Target, a DUF4879 domain-containing protein from Clostridia (possibly just one domain of it): MTVGSVSFAAPAAPLTDVMVYAVGSEQYGQYEYLDYDQIRTVEDHGGDPFYIVTADYGYSRQSSRIAKLNGIKLDYIGTEDIDTNGDSIVDVFLHYWDASGQTGGEFTYQATSENAPWNTYSDSIIIR

Starting design, an 84-residue helical minibinder: QRSLREYLASLPAGASSLASFFIHIENPELLEKIVERMVARAKSPEEAEEIREAGEEAKAARPTPEQIAELLRELEEERQRRRQ

Predicted structure:
């Protein structure tokens, strides 16, 4: 008899990394998707709409998620849960942050793992 | 199999630029939240209607969850290669 008939009671996977995944804005007219080590957008961004998407690899504590543009916190809009390997276990979380009405600058994001070992990860990018 | 970037790049040039902000969003509640925030900032009823229409158009043309997962898998593979 397998215990798997039931419960996904194990603690959620710890956070192992974050990244700035995409930036979309009126000025560019679509989303620019970022490479893993990218430190500056290729395109100029700003206007309304203007959204920045961060990815958490694993579970972070909601209150620990801090996104700032030019040192000013952005409104959190929502999260899209992604199962990257098709096993019905969500392993990546895309968080949407509203920067509408602003122009580019330094974007920073950090989040702390919900579960042990409670590491904090961060990423940043210069948005042109 | 195409990545999400290649899929989005293949959309017609005449597609509404507003649809590009909605098209990869799989979660309908999140899509509606973003649409509502943009509608609340619309400068005219005509602009509000254009935003709503773009949201509906994106629902119909949305990339599949598999396409979104493919892009994320590619990014994860890149991250793991850098660890080695």
């Amino acid at each position: 008899m397998t215990v798997g008939s039931v419960s996904f009671a194990a603690p959620a996977a710890p956070l192992t990394d974050v990244m700035v995944y995409a930036v979309g804005s009126e000025q560019y007219g679509q989303y620019e998707y970022l490479d893993y080590d990218q430190i500056r957008t290729v395109e100029d961004h700003g206007g309304d709409p203007f959204y920045i998407v961060t990815a958490d690899y694993g579970y972070s504590r909601q209150s620990s998620r801090i996104a700032k543009l030019n040192g000013i916190k952005l409104d959190y809009i929502g999260t899209e849960d992604i199962d990257t390997n098709g096993d019905s276990i969500v392993d990546v979380f895309l968080h949407y942050w509203d920067a509408s009405g602003q122009t580019g600058g330094e974007f920073t994001y950090q989040a702390t793992s919900e579960n042990a070992p409670w590491n904090t990860y961060s990423d940043s990018i210069i948005i042109r | 199999q195409r990545s999400l970037r290649e899929y989005l790049a293949s959309l017609p040039a005449g597609a509404s630029s507003l649809a590009s902000f909605f098209i990869h969003i799989e979660n309908p509640e999140l899509l509606e939240k973003i649409v509502e925030r943009m509608v609340a900032r619309a400068k005219s009823p005509e602009e509000a209607e254009e935003i709503r229409e773009a949201g509906e158009e994106a629902k119909a043309a949305r990339p599949t969850p598999e396409q979104i997962a493919e892009l994320l898998r590619e990014l994860e593979e890149e991250r793991q290669r850098r660890r080695q």

The site was a surface of strands and loops on the target, mixing tyrosines and aliphatic residues with several acidic side chains. All structures and binding effects described here were computed, not measured.

## Candidate 1: Ser20Leu

With Ser20Leu, the binder was predicted to hold the target about as firmly as before. Ser20, in helix 2, had hydrogen-bonded to the backbone of target Gly29, while leucine found no steady partner. That bond seemed dispensable, but the substitution offered no advantage and was dropped.

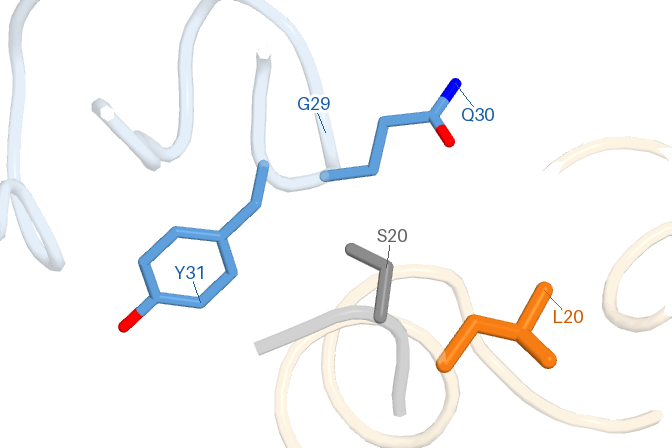
Ser20Leu beside target Gly29, Gln30 and Tyr31, with the old side chain in gray, the new one in orange and target residues in blue. Dashes in these pictures mark polar contacts in a single prediction; the text goes by what most predictions agree on, which may be fewer bonds.

## Candidate 2: Glu26Gln/Glu76Arg

This pair greatly enhanced predicted binding. The binder's loop residue Glu26 had made a backbone hydrogen bond to target Glu80 while holding a like charge close to it. Glutamine kept the bond without the charge. In helix 5, Arg76 still lay against target Tyr57 and added a hydrogen bond to target Thr16.

Both substitutions removed negative charge facing an acidic site, which plausibly helped, though neither was tested alone. Both were carried forward.

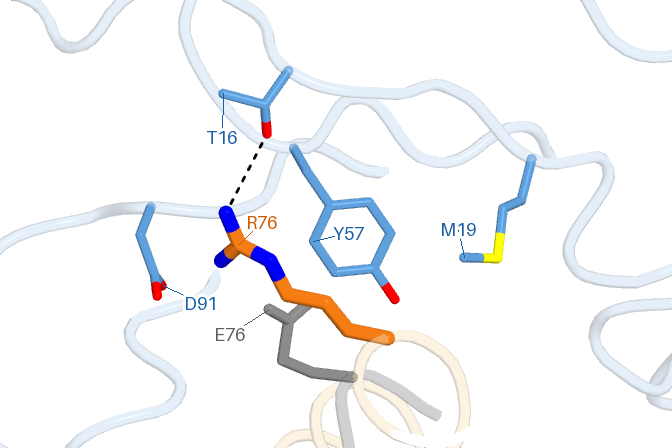
Glu76Arg with target Thr16, Met19, Tyr57 and Asp91.

## Candidate 3: Leu75Pro

The Leu75Pro binder was predicted to bind far more weakly than the best design so far. Leu75, in helix 5, had nestled against target Met19, Tyr21, Asp35 and Tyr36, and proline reached only Met19. Proline also lacks the backbone NH that a helix needs, so distortion may have compounded the lost packing.

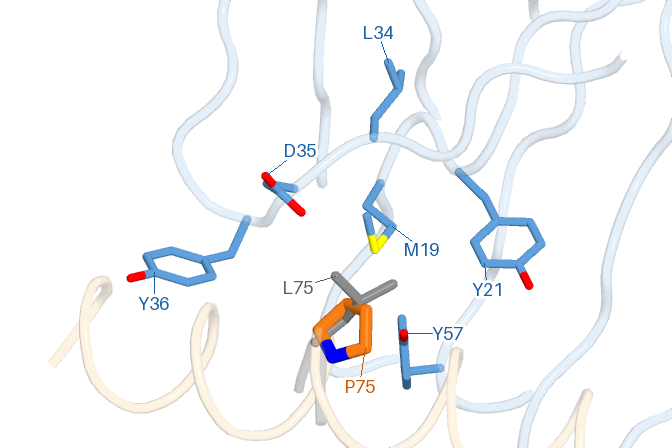
Leu75Pro with target Met19, Tyr21, Asp35 and Tyr36.

## Candidate 4: Leu30Gly

When Leu30Gly was introduced, predicted binding declined. From helix 3, Leu30 had covered target Ile77, Gly78, Glu80 and Tyr96. Glycine, with no side chain, made no lasting contact and presumably left this partly hydrophobic patch unfilled.

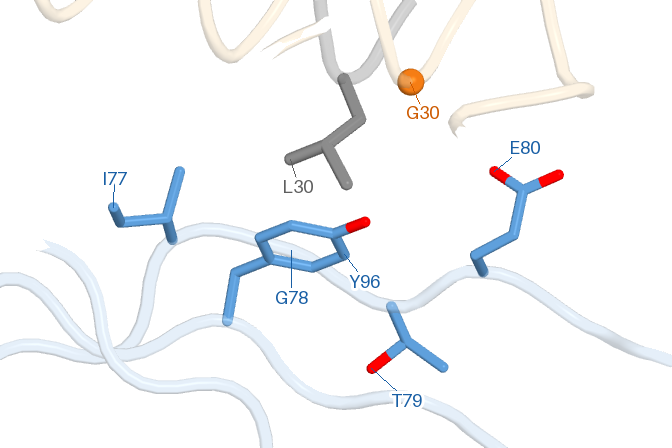
Leu30Gly with target Ile77, Gly78, Glu80 and Tyr96.

## Candidate 5: Ser16Leu

With Ser16Leu, the modelled grip on the target was about the same. The binder's Ser16 sat in a loop with no stable target contact, and leucine only grazed target Gly29. A hydrophobic side chain apparently had little to bury against here, so serine stayed.

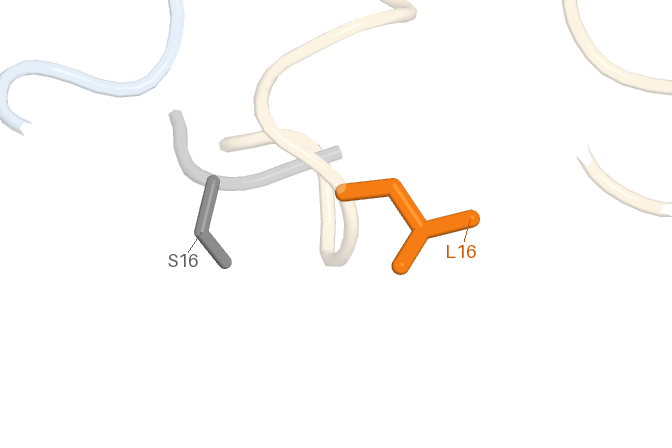
Ser16Leu, with the old binder laid onto the new pose and no target residue close enough to draw.

## Candidate 6: Arg37Lys

Arg37Lys roughly preserved predicted binding. Arg37, in helix 3, had formed salt bridges with target Asp75 and Asp98 and leaned on Ile77, whereas lysine merely brushed target Tyr51 and Asp98. The contacts alone don't explain this tolerance, though keeping a positive charge near the aspartates may have been enough. Arginine was retained.

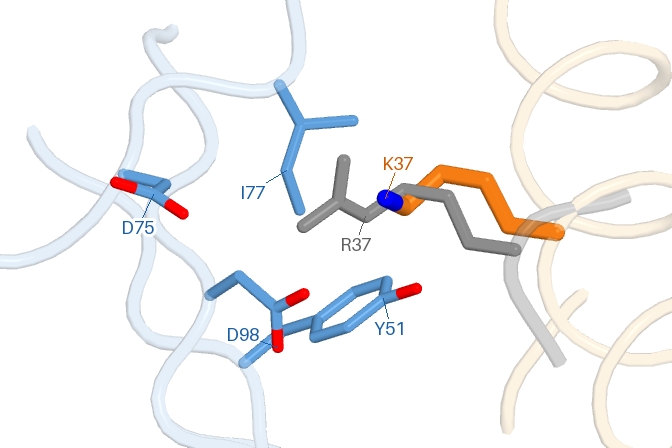
Arg37Lys with target Tyr51, Asp75, Ile77 and Asp98.

## Candidate 7: Ala69Ile

The Ala69Ile binder was expected to bind more weakly than the best design so far. Both side chains touched target Thr84 from helix 5, but with isoleucine present, the binder's Leu72 lost its own contact with that threonine. The bulkier, branched residue may have crowded its neighbor away.

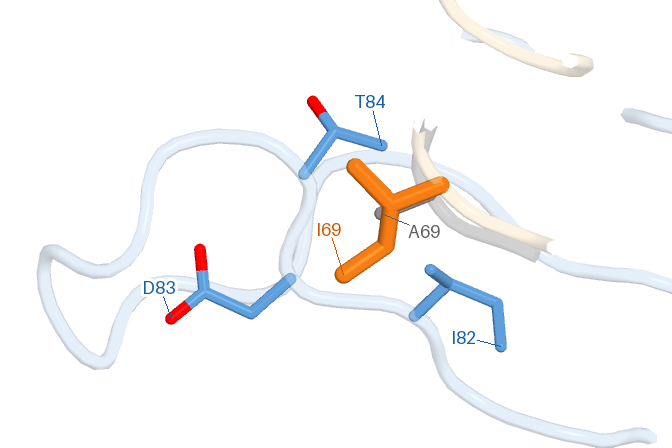
Ala69Ile with target Ile82, Asp83 and Thr84.

## Candidate 8: Arg79Glu

When Arg79Glu went in, computed binding fell. Arg79, in helix 5, had made salt bridges with target Asp17 and Asp123 and hydrogen bonds to the target backbone at Val18 and Tyr36. Glutamate still touched Asp17 and Tyr36 but lost those polar links and put a negative charge beside Asp17. Trading attraction for repulsion was the likely cost.

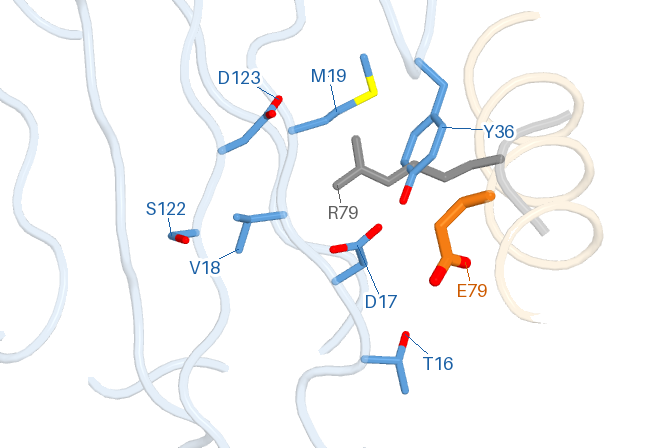
Arg79Glu with target Asp17, Val18, Tyr36 and Asp123.

## Candidate 9: Arg5Glu

With Arg5Glu, the binder was predicted to hold the target much less firmly. Arg5, in helix 1, had formed a salt bridge with target Asp35, and glutamate made no consistent contact. An acidic side chain was probably unwelcome so near that aspartate.

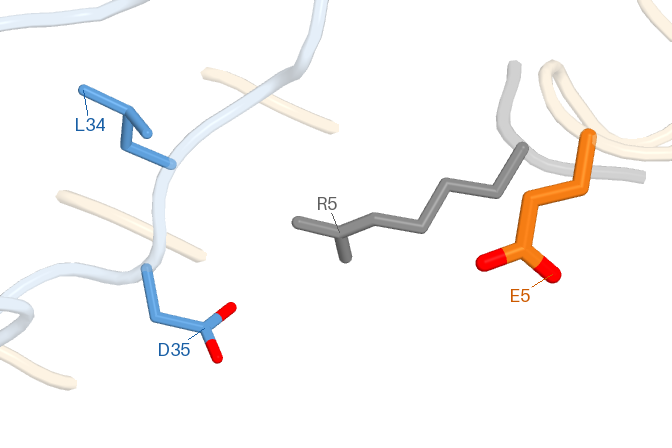
Arg5Glu with target Leu34 and Asp35.

## Candidate 10: Ile68Leu/Leu75Phe

Together, these helix 5 substitutions sharply diminished predicted binding. Leu68 settled against target Tyr21 and Ile82, which isoleucine had only skimmed. Phe75 kept the contacts with target Met19, Tyr21 and Asp35 but exchanged Tyr36 for Leu34. The contacts don't account for so large a drop. The rigid ring may have fitted poorly, but the two effects could not be separated.

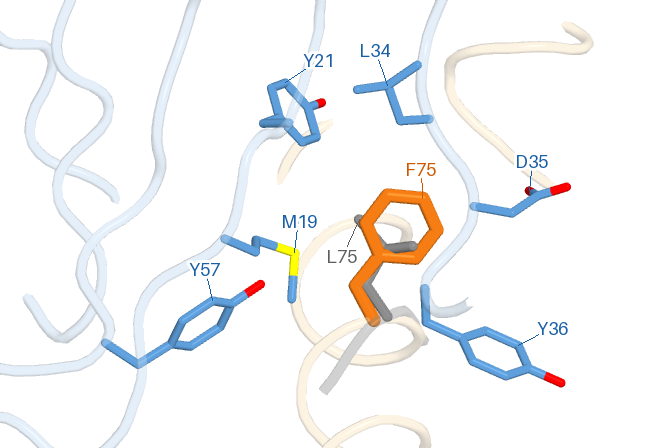
Leu75Phe with target Met19, Tyr21, Leu34, Asp35 and Tyr36.

## Candidate 11: Phe21Glu/Asn27Phe

This binder was predicted to bind more weakly than the best design so far. Phe21, in helix 2, had packed against target Gly24, Tyr31, Pro49 and Tyr51, while glutamate touched only Gly29. In the binder's following loop, Phe27 gained packing with target Tyr21 and Tyr96 but lacked Asn27's backbone hydrogen bond to target Glu80.

Nearby, the binder's His24 lost target Tyr33, and its Ile25 lost target Tyr96. Putting a charge on an aromatic patch was one plausible cause of the decline, though either substitution could have contributed.

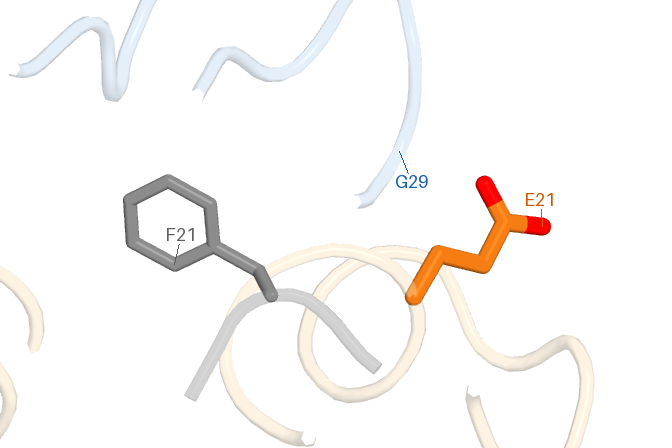
Phe21Glu near target Gly29, with the old binder laid onto the new pose.

## Candidate 12: Leu72Gln

When Leu72Gln was introduced, predicted binding declined steeply. Leu72, in helix 5, had sat among target Tyr21, Ile82, Thr84, Val92 and Leu94. The variant could not be placed on the target with confidence, so its contacts were uncertain. A polar amide was probably a poor match for this largely hydrophobic pocket.

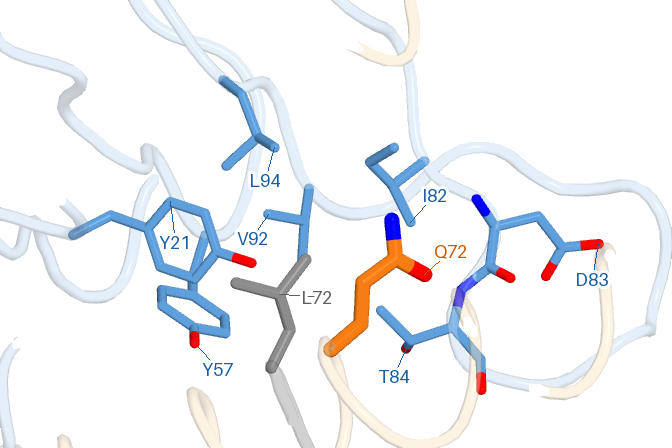
Leu72Gln laid onto the earlier design's pose, with target Tyr21, Ile82, Thr84, Val92 and Leu94.

## Candidate 13: Leu30Tyr

With Leu30Tyr, the modelled hold on the target was far weaker. Tyrosine lay against target Gly78 and Thr79, giving up leucine's contacts with Ile77, Glu80 and Tyr96. Since glycine had also fared poorly here, the patch seemed to need a side chain of suitable size and shape.

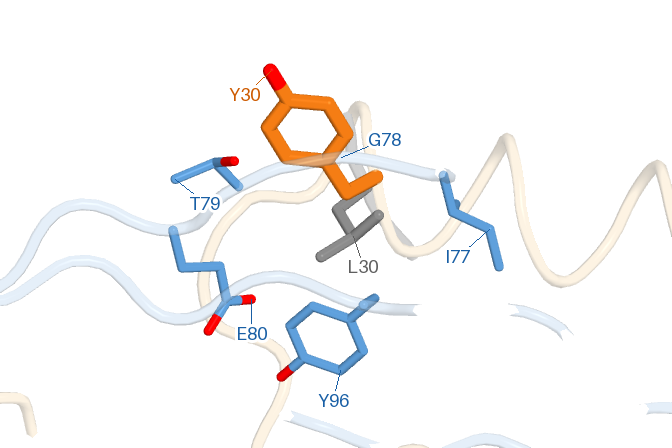
Leu30Tyr with target Ile77, Gly78, Thr79, Glu80 and Tyr96.

## Candidate 14: Gly55Ala

Gly55Ala enhanced predicted binding. Neither residue, in helix 4, made steady contact with the target, and the only gain was the binder's Arg37 packing against target Asp98. Alanine favors helices more than glycine does, so it may have helped indirectly by steadying the fold. It was carried forward.

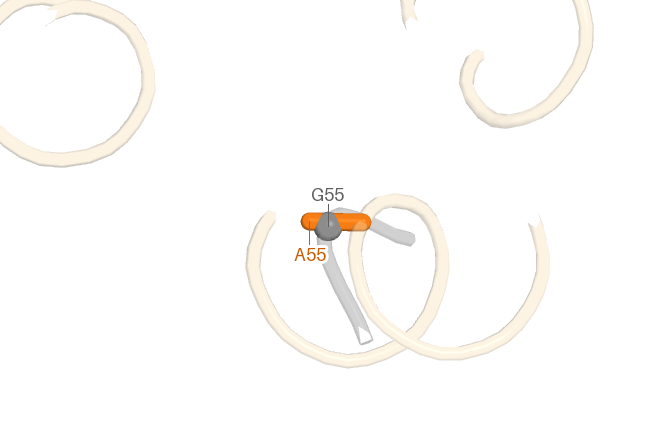
Gly55Ala, with no target residue close enough to draw.

## Candidate 15: Leu30Arg

The Leu30Arg binder was predicted to bind far more weakly than the best design so far. Leucine's packing around target Ile77 and Tyr96 gave way to a complex too uncertain to interpret. Even with target Glu80 nearby, a long, charged side chain seemed no replacement for a compact hydrophobic one.

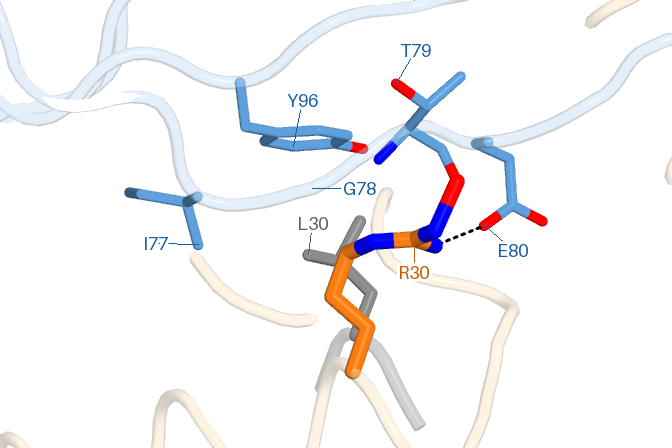
Leu30Arg with target Ile77, Gly78, Glu80 and Tyr96.

## Candidate 16: His24Pro

When His24Pro was introduced, predicted binding improved. The binder's His24 had touched target Tyr31, Tyr33 and Tyr96, hydrogen-bonding to the latter two. Proline kept only Tyr31. Elsewhere, binder Ser17 met target Gly29 and binder Arg41 hydrogen-bonded to target Tyr51, while binder Lys33 lost its bond to the backbone of target Ile77.

These exchanges don't clearly explain the gain. Position 24 lies in a loop, where proline may have fixed a useful backbone shape. It was carried forward.

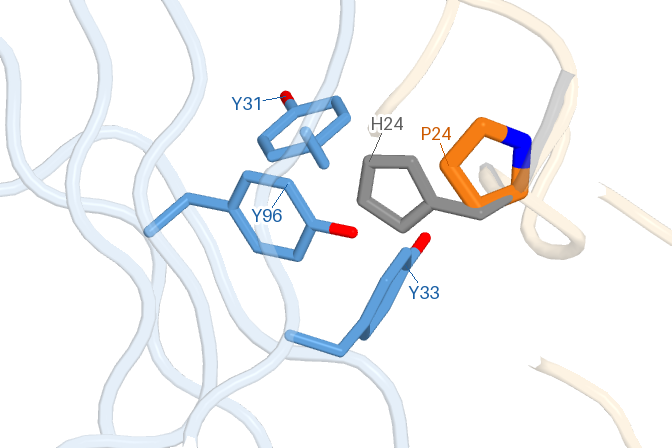
His24Pro with target Tyr31, Tyr33 and Tyr96.

## Candidate 17: Gln26Ala/Arg73Leu

With this pair, the binder was expected to hold the target less firmly. Its Ala26 kept the backbone hydrogen bond to target Glu80. In helix 5, Leu73 still touched target Thr84 but could not replace arginine's hydrogen bond to that residue's backbone. Binder Leu72 also lost Thr84, and binder Leu4 and Leu71 lost target Tyr33. The missing bond and positive charge may have mattered, but neither substitution was isolated.

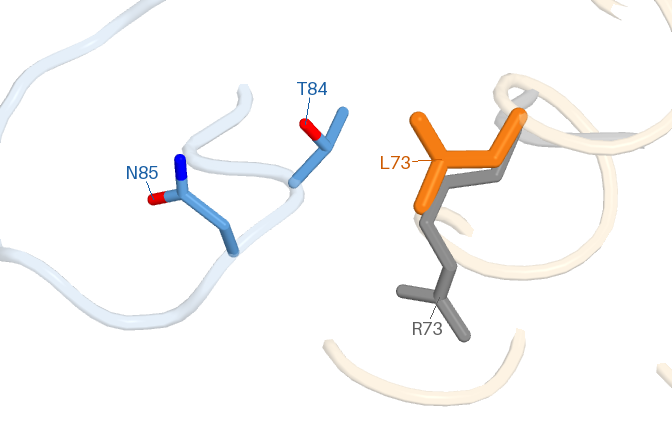
Arg73Leu with target Thr84 and Asn85.

## The resulting design

The best design overall was candidate 16, carrying His24Pro/Glu26Gln/Gly55Ala/Glu76Arg. It had a confidently modelled interface and was predicted to bind far better than the starting design.

Its sequence: QRSLREYLASLPAGASSLASFFIPIQNPELLEKIVERMVARAKSPEEAEEIREAAEEAKAARPTPEQIAELLRELREERQRRRQ

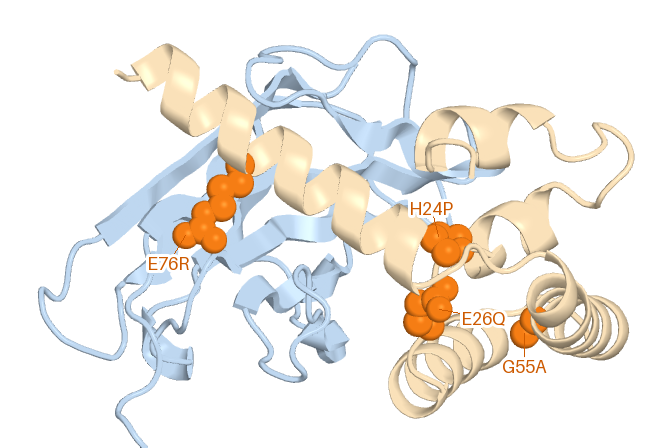
The whole final complex, with the target in pale blue, the binder in pale orange and side chains that differ from the start as orange spheres.

## What this target wants

The predictions favored well-fitted hydrophobic side chains at the heart of the interface: binder Leu30 against target Ile77 and Tyr96, Leu72 in the pocket lined by target Ile82, Val92 and Leu94, and Leu75 against target Met19 and Tyr21. Binder Phe21 probably belonged with them, though it was never changed alone.

Around that core, the models favored arginine at binder positions 5 and 79, near the target's aspartates, and accepted either arginine or lysine at 37. Neutral Gln26 and positive Arg76 were favored as a pair. Proline at loop position 24 and alanine at helical position 55 also helped, perhaps by supporting the binder's shape.

The predictions argued against acidic residues facing the target's carboxylates, proline at helical position 75, extra bulk at 69, a polar residue at 72, and a tiny, oversized or charged replacement for Leu30.